# Shaping a nanobody around a target tyrosine

A tyrosine in a helix is the landmark of this site, with charged residues and a hydrophobic patch nearby. It belongs to a CoA-binding domain-containing protein from Saprospira, possibly shown here as a single domain. Every structure and binding change below is computed, and none is measured.

Target: MSTLIIGASSKPDRYAYEAARRLLAIGETVYPLGYRAGKTAGELDILTSIPADLAVDSITLYLRPELQEEYFEQIVALAPKRIIFNPGTENPAFQQRLQAALPQAEIMAACTLVLINLDQY

Starting nanobody: QVQLQESGGGLVQAGGSLRLSCAASGSTSNIDGMGWYRQAPGKQREFVAISFGDANTYAGSVKGRFTISRDNAKNTVYLQMNSLEPEDTAVYYCNVMKGFDDYWGQGTQVTVSA

Predicted starting complex, target first:
């Protein structure tokens, strides 16, 4: 399975960094997307734009609500099966708009690390 | 490390209210978040609510009916559950996020009868 992380970080003390590490450890293909280039999860390159023809099963957001709007069209174009809003990223209006555009997507508030620990990712 | 004790569960009729409490003890410095999950018979454990930093977040099924609050001085999180429905019947688990680890209580049963 494959996951796009929106809000990736090169800082090892950030939840997005650890999420990338743990997703790789469970065999997930990980595409970390961030504002700044760098490395996450050790040596994985952070993307600063979504590659053409990317397909992912899940998107997990580690991005503050006020920064999310610019990704709306890209998220809709990717049409993932699941979109996860991690704690502190919840945005009810944005989530409602995404659900309307992606009626088949599971859009949820959850902690990615907890989902991994519960074997529910 | 971190020990969690839930309380406040019980039997209540539909439309009723309960207040859950969870106190954290042990290594309680640098707790990032405290919250609640639940597990109904035959279902997976699911997110209910979390107080993380300055934000409170709720699952869609409980928004407007449940209120999470947190007393950082006591390392205690509360869940006020109003307008309870039979579908809220579950074991409710306290969850603490500290660093990148999560800690769980043993659970408290909430049963909502028709």
């Amino acid at each position: 399975m494959s996951t796009l992380i929106i809000g990736a970080s090169s800082k090892p003390d950030r939840y997005a960094y650890e999420a990338a590490r743990r997703l790789l450890a469970i065999g997930e293909t990980v595409y970390p997307l961030g504002y700044r280039a760098g490395k996450t999860a050790g040596e994985l390159d952070i993307l600063t734009s979504i590659p053409a023809d990317l397909a992912v099963d899940s998107i997990t957001l580690y991005l503050r609500p006020e920064l999310q709007e610019e990704y709306f069209e890209q998220i809709v174009a990717l049409a993932p099966k699941r979109i996860i809003f991690n704690p502190g990223t919840e945005n009810p209006a944005f989530q409602q708009r995404l659900q309307a555009a992606l009626p088949q997507a599971e859009i949820m508030a959850a902690c990615t690390l907890v989902l991994i620990n519960l074997d529910q990712y | 490390q971190v020990q969690l004790q839930e309380s406040g569960g019980g039997l209540v009729q539909a439309g009723g209210s309960l207040r859950l409490s969870c106190a954290a003890s042990g290594s309680t410095s640098n707790i990032d978040g405290m919250g609640w999950y639940r597990q109904a018979p035959g279902k997976q454990r699911e997110f209910v609510a979390i107080s993380f930093g300055d934000a409170n977040t709720y699952a869609g099924s409980v928004k407007g009916r449940f209120t999470i609050s947190r007393d950082n001085a006591k390392n205690t999180v509360y869940l006020q559950m109003n307008s309870l429905e039979p579908e809220d019947t579950a074991v409710y688990y306290c969850n603490v996020m500290k660093g990148f680890d999560d800690y769980w209580g043993q659970g408290t049963q909430v049963t909502v009868s028709a």

Numbering is sequential along each chain, with no antibody scheme, and mutations are always in the nanobody. Initially, its CDR1 and CDR3 meet that tyrosine, target Y15. CDR2 covers target P87 and E90, while the framework rests on target V114 and L118.

## 1. What does G99H + D102E do?

Prediction: It outperforms the starting design in silico and becomes the running best.

In CDR3, H99 keeps the backbone hydrogen bond to target Y15 and adds contact with D13. The longer E102 retains its hold on target V114 and N117 and lies more closely against the latter. Either gain may offset contacts lost with target C111 and L113.

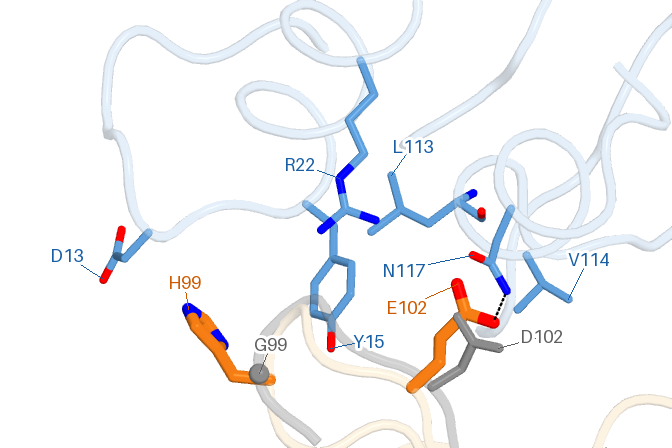
G99H and D102E near target D13, Y15, V114 and N117, with old side chains gray, new ones orange and target residues blue. Here and below, any dashes link polar atoms that lie close in one sampled model; the text follows the consensus of the predictions, so the two can differ.

## 2. How does I50P + N95T + H99W + F100N fare?

Prediction: It scores far below the running best.

No reliable binding arrangement emerges. Nanobody F100 had spread across target D13, R14, Y15 and E18, a surface that small, polar asparagine may cover poorly. Proline could also distort CDR2.

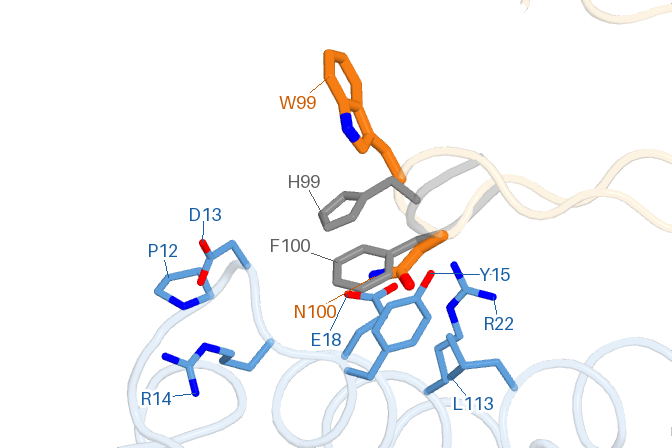
H99W and F100N laid onto the earlier pose, near target D13, Y15 and E18.

## 3. What about I50L + F100L?

Prediction: Predicted affinity is lower, so the running best stands.

In CDR2, L50 meets target P87 as isoleucine did. L100 keeps most of phenylalanine's contacts but loses target R14, which may contribute to the drop.

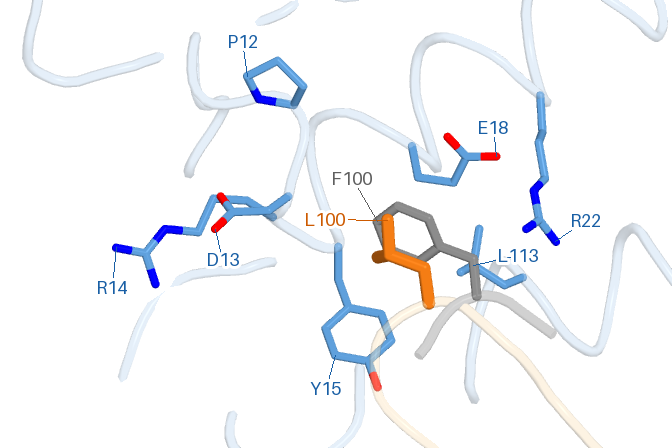
F100L beside target D13, R14, Y15 and E18.

## 4. Where does I50L + M97L + F100L + D101N land?

Prediction: It ranks better and takes over as the running best.

Only M97L and D101N separate this from variant 3, so the improvement depends on one or both. Position 97 shifts from target Y15 to C111. L100 now reaches target R14, and its backbone bonds to both Y15 and R22, while H99 loses its hold.

Nanobody D101 had no stable partner, and N101 only grazes target R22. However, E102 gains a salt bridge to that arginine, perhaps helped by losing an acidic neighbour. Framework W104 also gains a hydrogen bond to target N117.

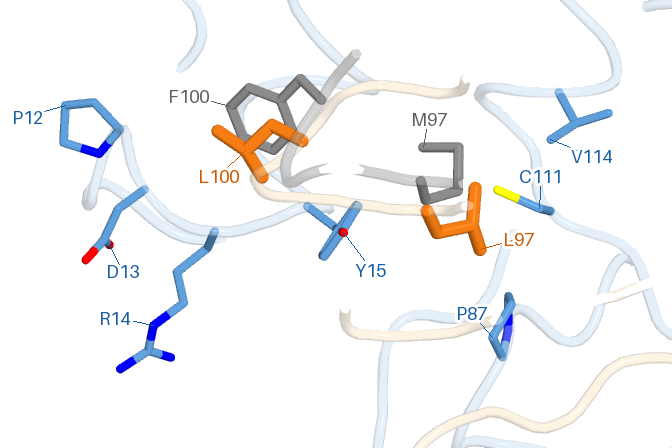
M97L and F100L near target R14, Y15 and C111.

## 5. What follows from D32E + F52M + L97Y + N101E?

Prediction: The variant underperforms badly in silico.

Its placement is uncertain. Tyrosine may be too bulky for L97's spot against target C111, and methionine removes the flat ring that met target P87.

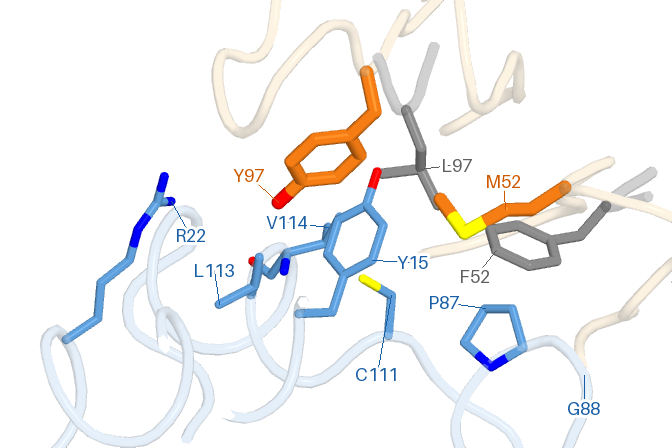
F52M and L97Y near target Y15, P87 and C111.

## 6. How does L50I + T57L + L100G + N101S compare?

Prediction: It ranks far worse than the running best.

The model cannot place it convincingly. Glycine removes the side chain lying against target Y15, and leucine cannot reproduce T57's side-chain hydrogen bonding to target E90. Both are plausible costs.

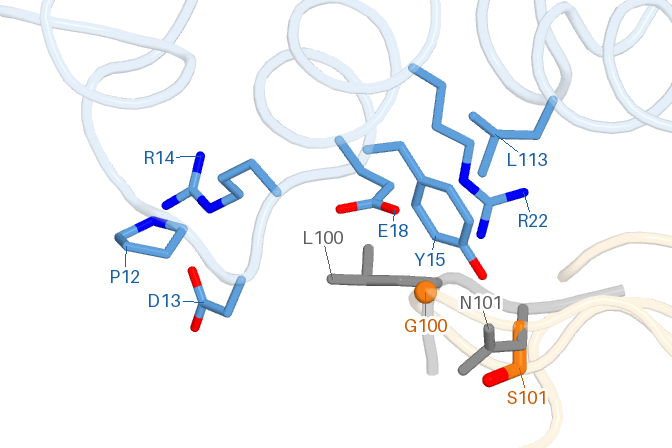
L100G and N101S laid onto the earlier pose, near target Y15, E18 and R22.

## 7. What does L50I + L100F + N101S + E102F change?

Prediction: Predicted affinity is much lower.

F102 touches target L113, V114 and N117, but gives up the R22 salt bridge and N117 hydrogen bond. F100 lacks the backbone bond to target Y15. Added hydrophobic contact apparently cannot replace these polar links.

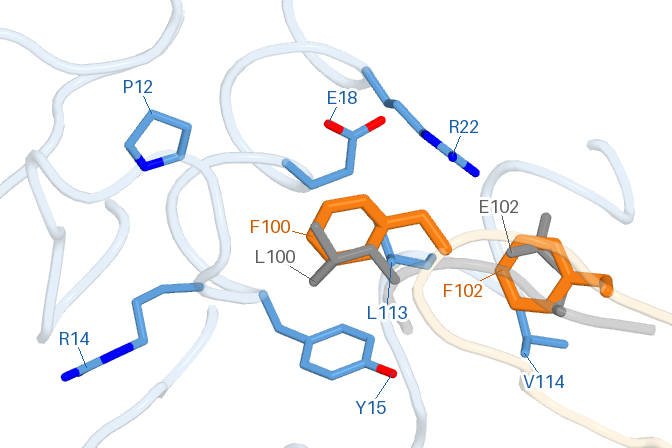
L100F and E102F near target Y15, R22, L113 and V114.

## 8. How does L50Y + T57V + L97R + L100D score?

Prediction: It falls far below the running best.

There is no dependable complex to inspect. Charges replace the leucines facing target C111 and Y15, and D100 could be repelled by target D13 and E18.

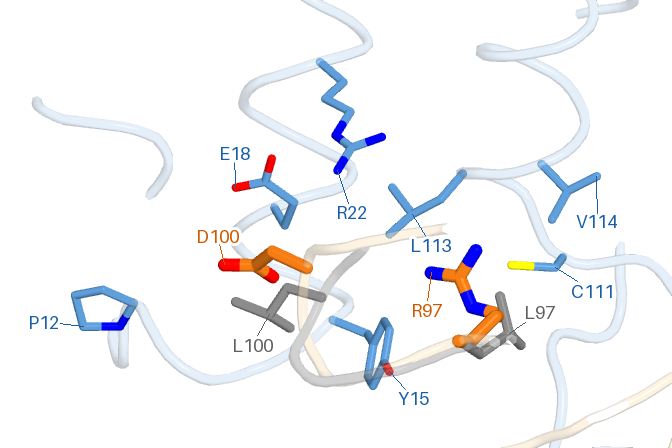
L97R and L100D laid onto the earlier pose, near target Y15, E18 and C111.

## 9. And F52Y + L97Q + K98G + H99A?

Prediction: This combination ranks much worse.

Its binding mode is unresolved. Nanobody K98 and H99 only brushed target Y15, so a polar glutamine facing target C111, or a looser CDR3, may matter more than losing those touches.

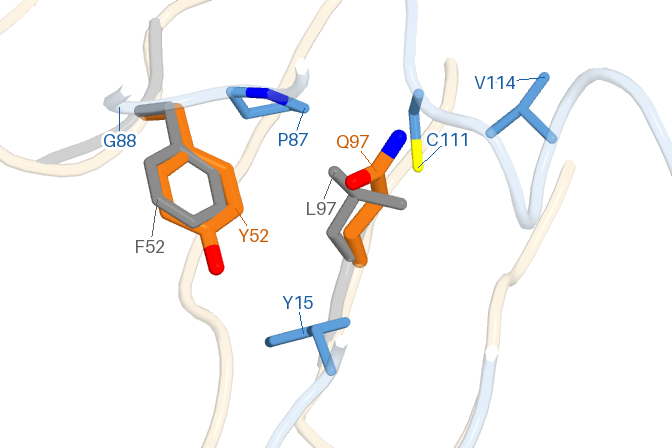
F52Y and L97Q laid onto the earlier pose, near target P87, G88 and C111.

## 10. What comes of L97I + K98W + L100K + E102Y?

Prediction: It underperforms by a wide margin in silico.

I97 adds contact with target Y15, while W98 hardly engages. K100 bonds to target D13's backbone, but the backbone bonds to Y15 and R22 vanish. Y102 keeps a hydrogen bond to target N117 yet cannot form the salt bridge. Losing both links to R22 is a likely cost.

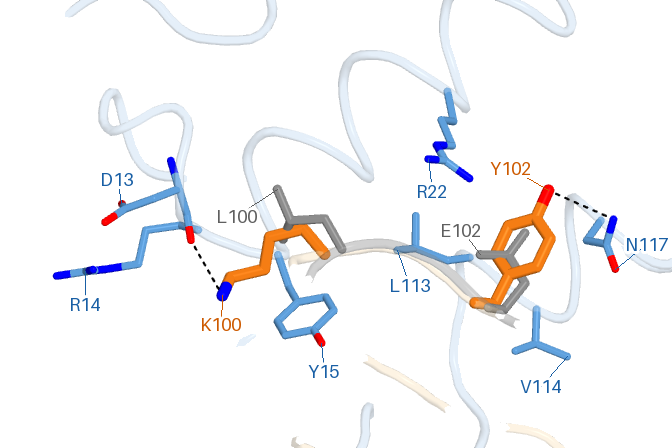
L100K and E102Y near target D13, Y15, R22 and N117.

## 11. What does D32K + N101F do?

Prediction: The pair scores far below the running best.

The model finds no trustworthy fit. In CDR1, D32 hydrogen-bonded to target Y15, and lysine, longer and oppositely charged, probably cannot take over that role.

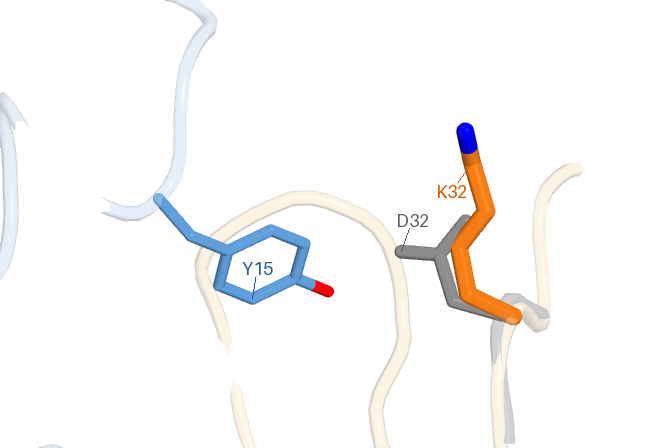
D32K laid onto the earlier pose beside target Y15.

## 12. How does F52L + L100T fare?

Prediction: Predicted affinity is sharply lower.

Contacts cannot be assigned reliably. Both side chains shrink, which may leave gaps over target P87 and around Y15.

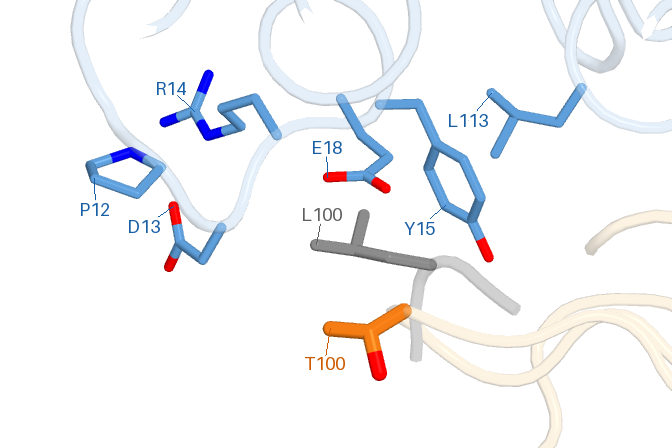
L100T laid onto the earlier pose, near target D13, R14, Y15 and E18.

## 13. Where does L97V + N101D rank?

Prediction: It ranks far worse.

The pose is too uncertain to explain why. Valine may fall short of target C111, and aspartate restores a negative charge beside nanobody E102. Variant 3 also lacked both L97 and N101, but neither variant separates their effects.

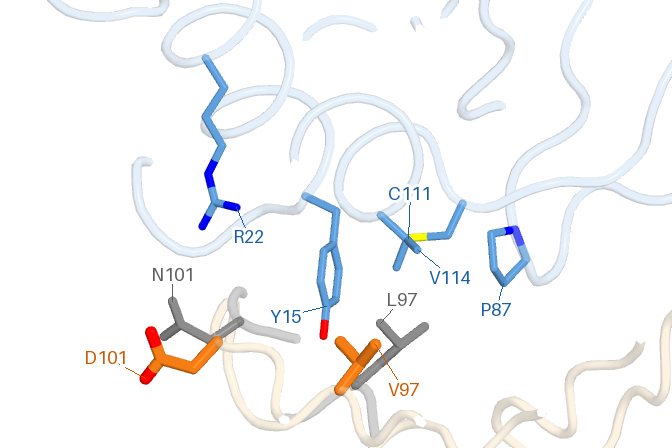
L97V and N101D near target Y15, R22 and C111.

## 14. What about D32N + T57R + L100F + N101K?

Prediction: It heavily underperforms the running best in silico.

No clear arrangement is found. Lysine brings positive charge near target R22, and arginine may be too long for T57's place against target E90, despite the complementary charge.

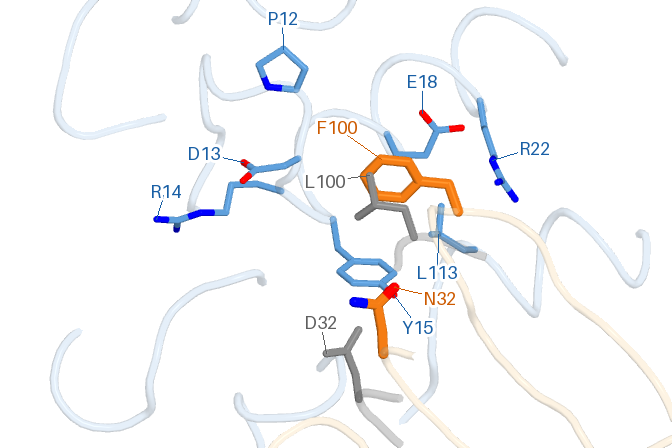
D32N and L100F, with target R14, Y15, E18 and R22.

## 15. How does D32E + L100Y compare?

Prediction: It scores far below the running best.

E32 preserves the hydrogen bond to target Y15. Y100 still touches target D13 and Y15, but loses R14, E18 and both backbone bonds. That points toward the tyrosine as the problem, though neither mutation is tested alone.

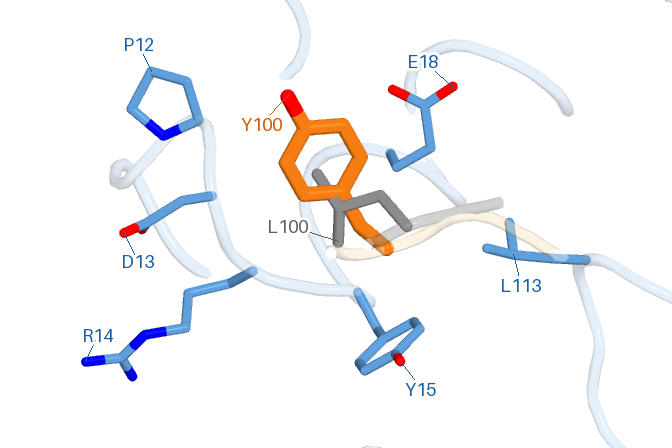
L100Y near target D13, R14, Y15 and E18.

## 16. What does F52Y + H99D change?

Prediction: It ranks better and becomes the running best.

Y52 keeps an aromatic ring on target P87 and extends to G88. D99, like histidine, only skims target Y15. The wider CDR2 contact may help, but the mutations share the credit. F52Y also appeared in variant 9, so its companions probably drove that decline.

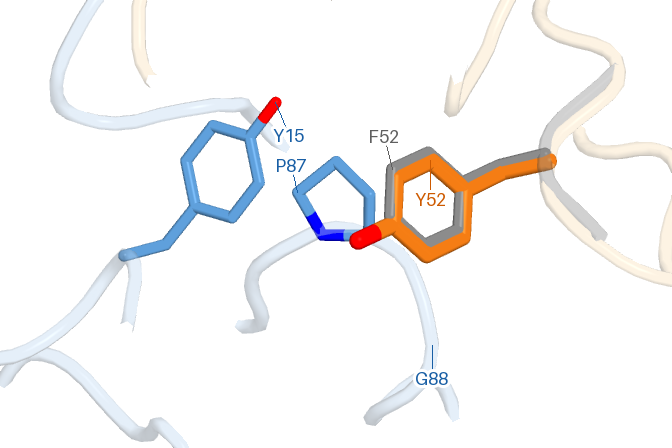
F52Y beside target Y15, P87 and G88.

## What the predictions favor

Variant 16 is the overall best, ranking far better than the start with a confidently modelled interface. It carries I50L + F52Y + M97L + G99D + F100L + D101N + D102E.

Final nanobody: QVQLQESGGGLVQAGGSLRLSCAASGSTSNIDGMGWYRQAPGKQREFVALSYGDANTYAGSVKGRFTISRDNAKNTVYLQMNSLEPEDTAVYYCNVLKDLNEYWGQGTQVTVSA

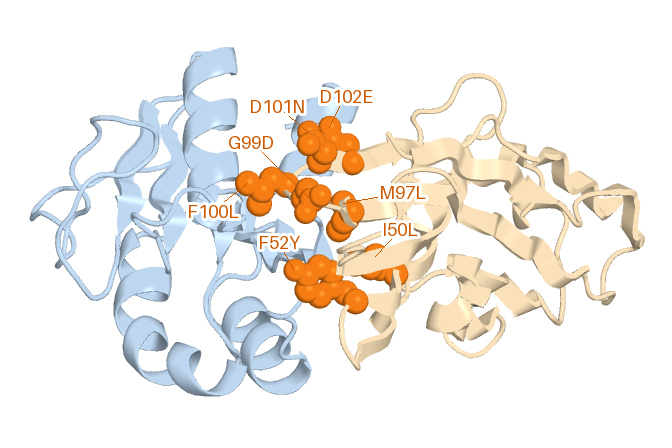
The final complex, with the target pale blue, the nanobody pale orange and changed side chains as orange spheres.

Around target Y15, the predictions favor a hydrogen-bonding aspartate at nanobody position 32 and a hydrophobic side chain at 100, with its backbone bonded to Y15 and R22. Leucine serves there alongside L97, against target C111, and N101, which ends up hydrogen-bonded to target R22. Glutamate at 102 links target R22 and N117.

In CDR2, the model favors an aliphatic residue at 50 and an aromatic ring at 52 over target P87, plus threonine at 57 for target E90. Framework Y37, R45 and W104 cover the target's V114 and L118 patch.

The changes to avoid are small, polar or charged residues at 100, departures from L97 and N101, and aromatics at 102. All were tried alongside other mutations, so these are patterns in the predictions rather than isolated effects.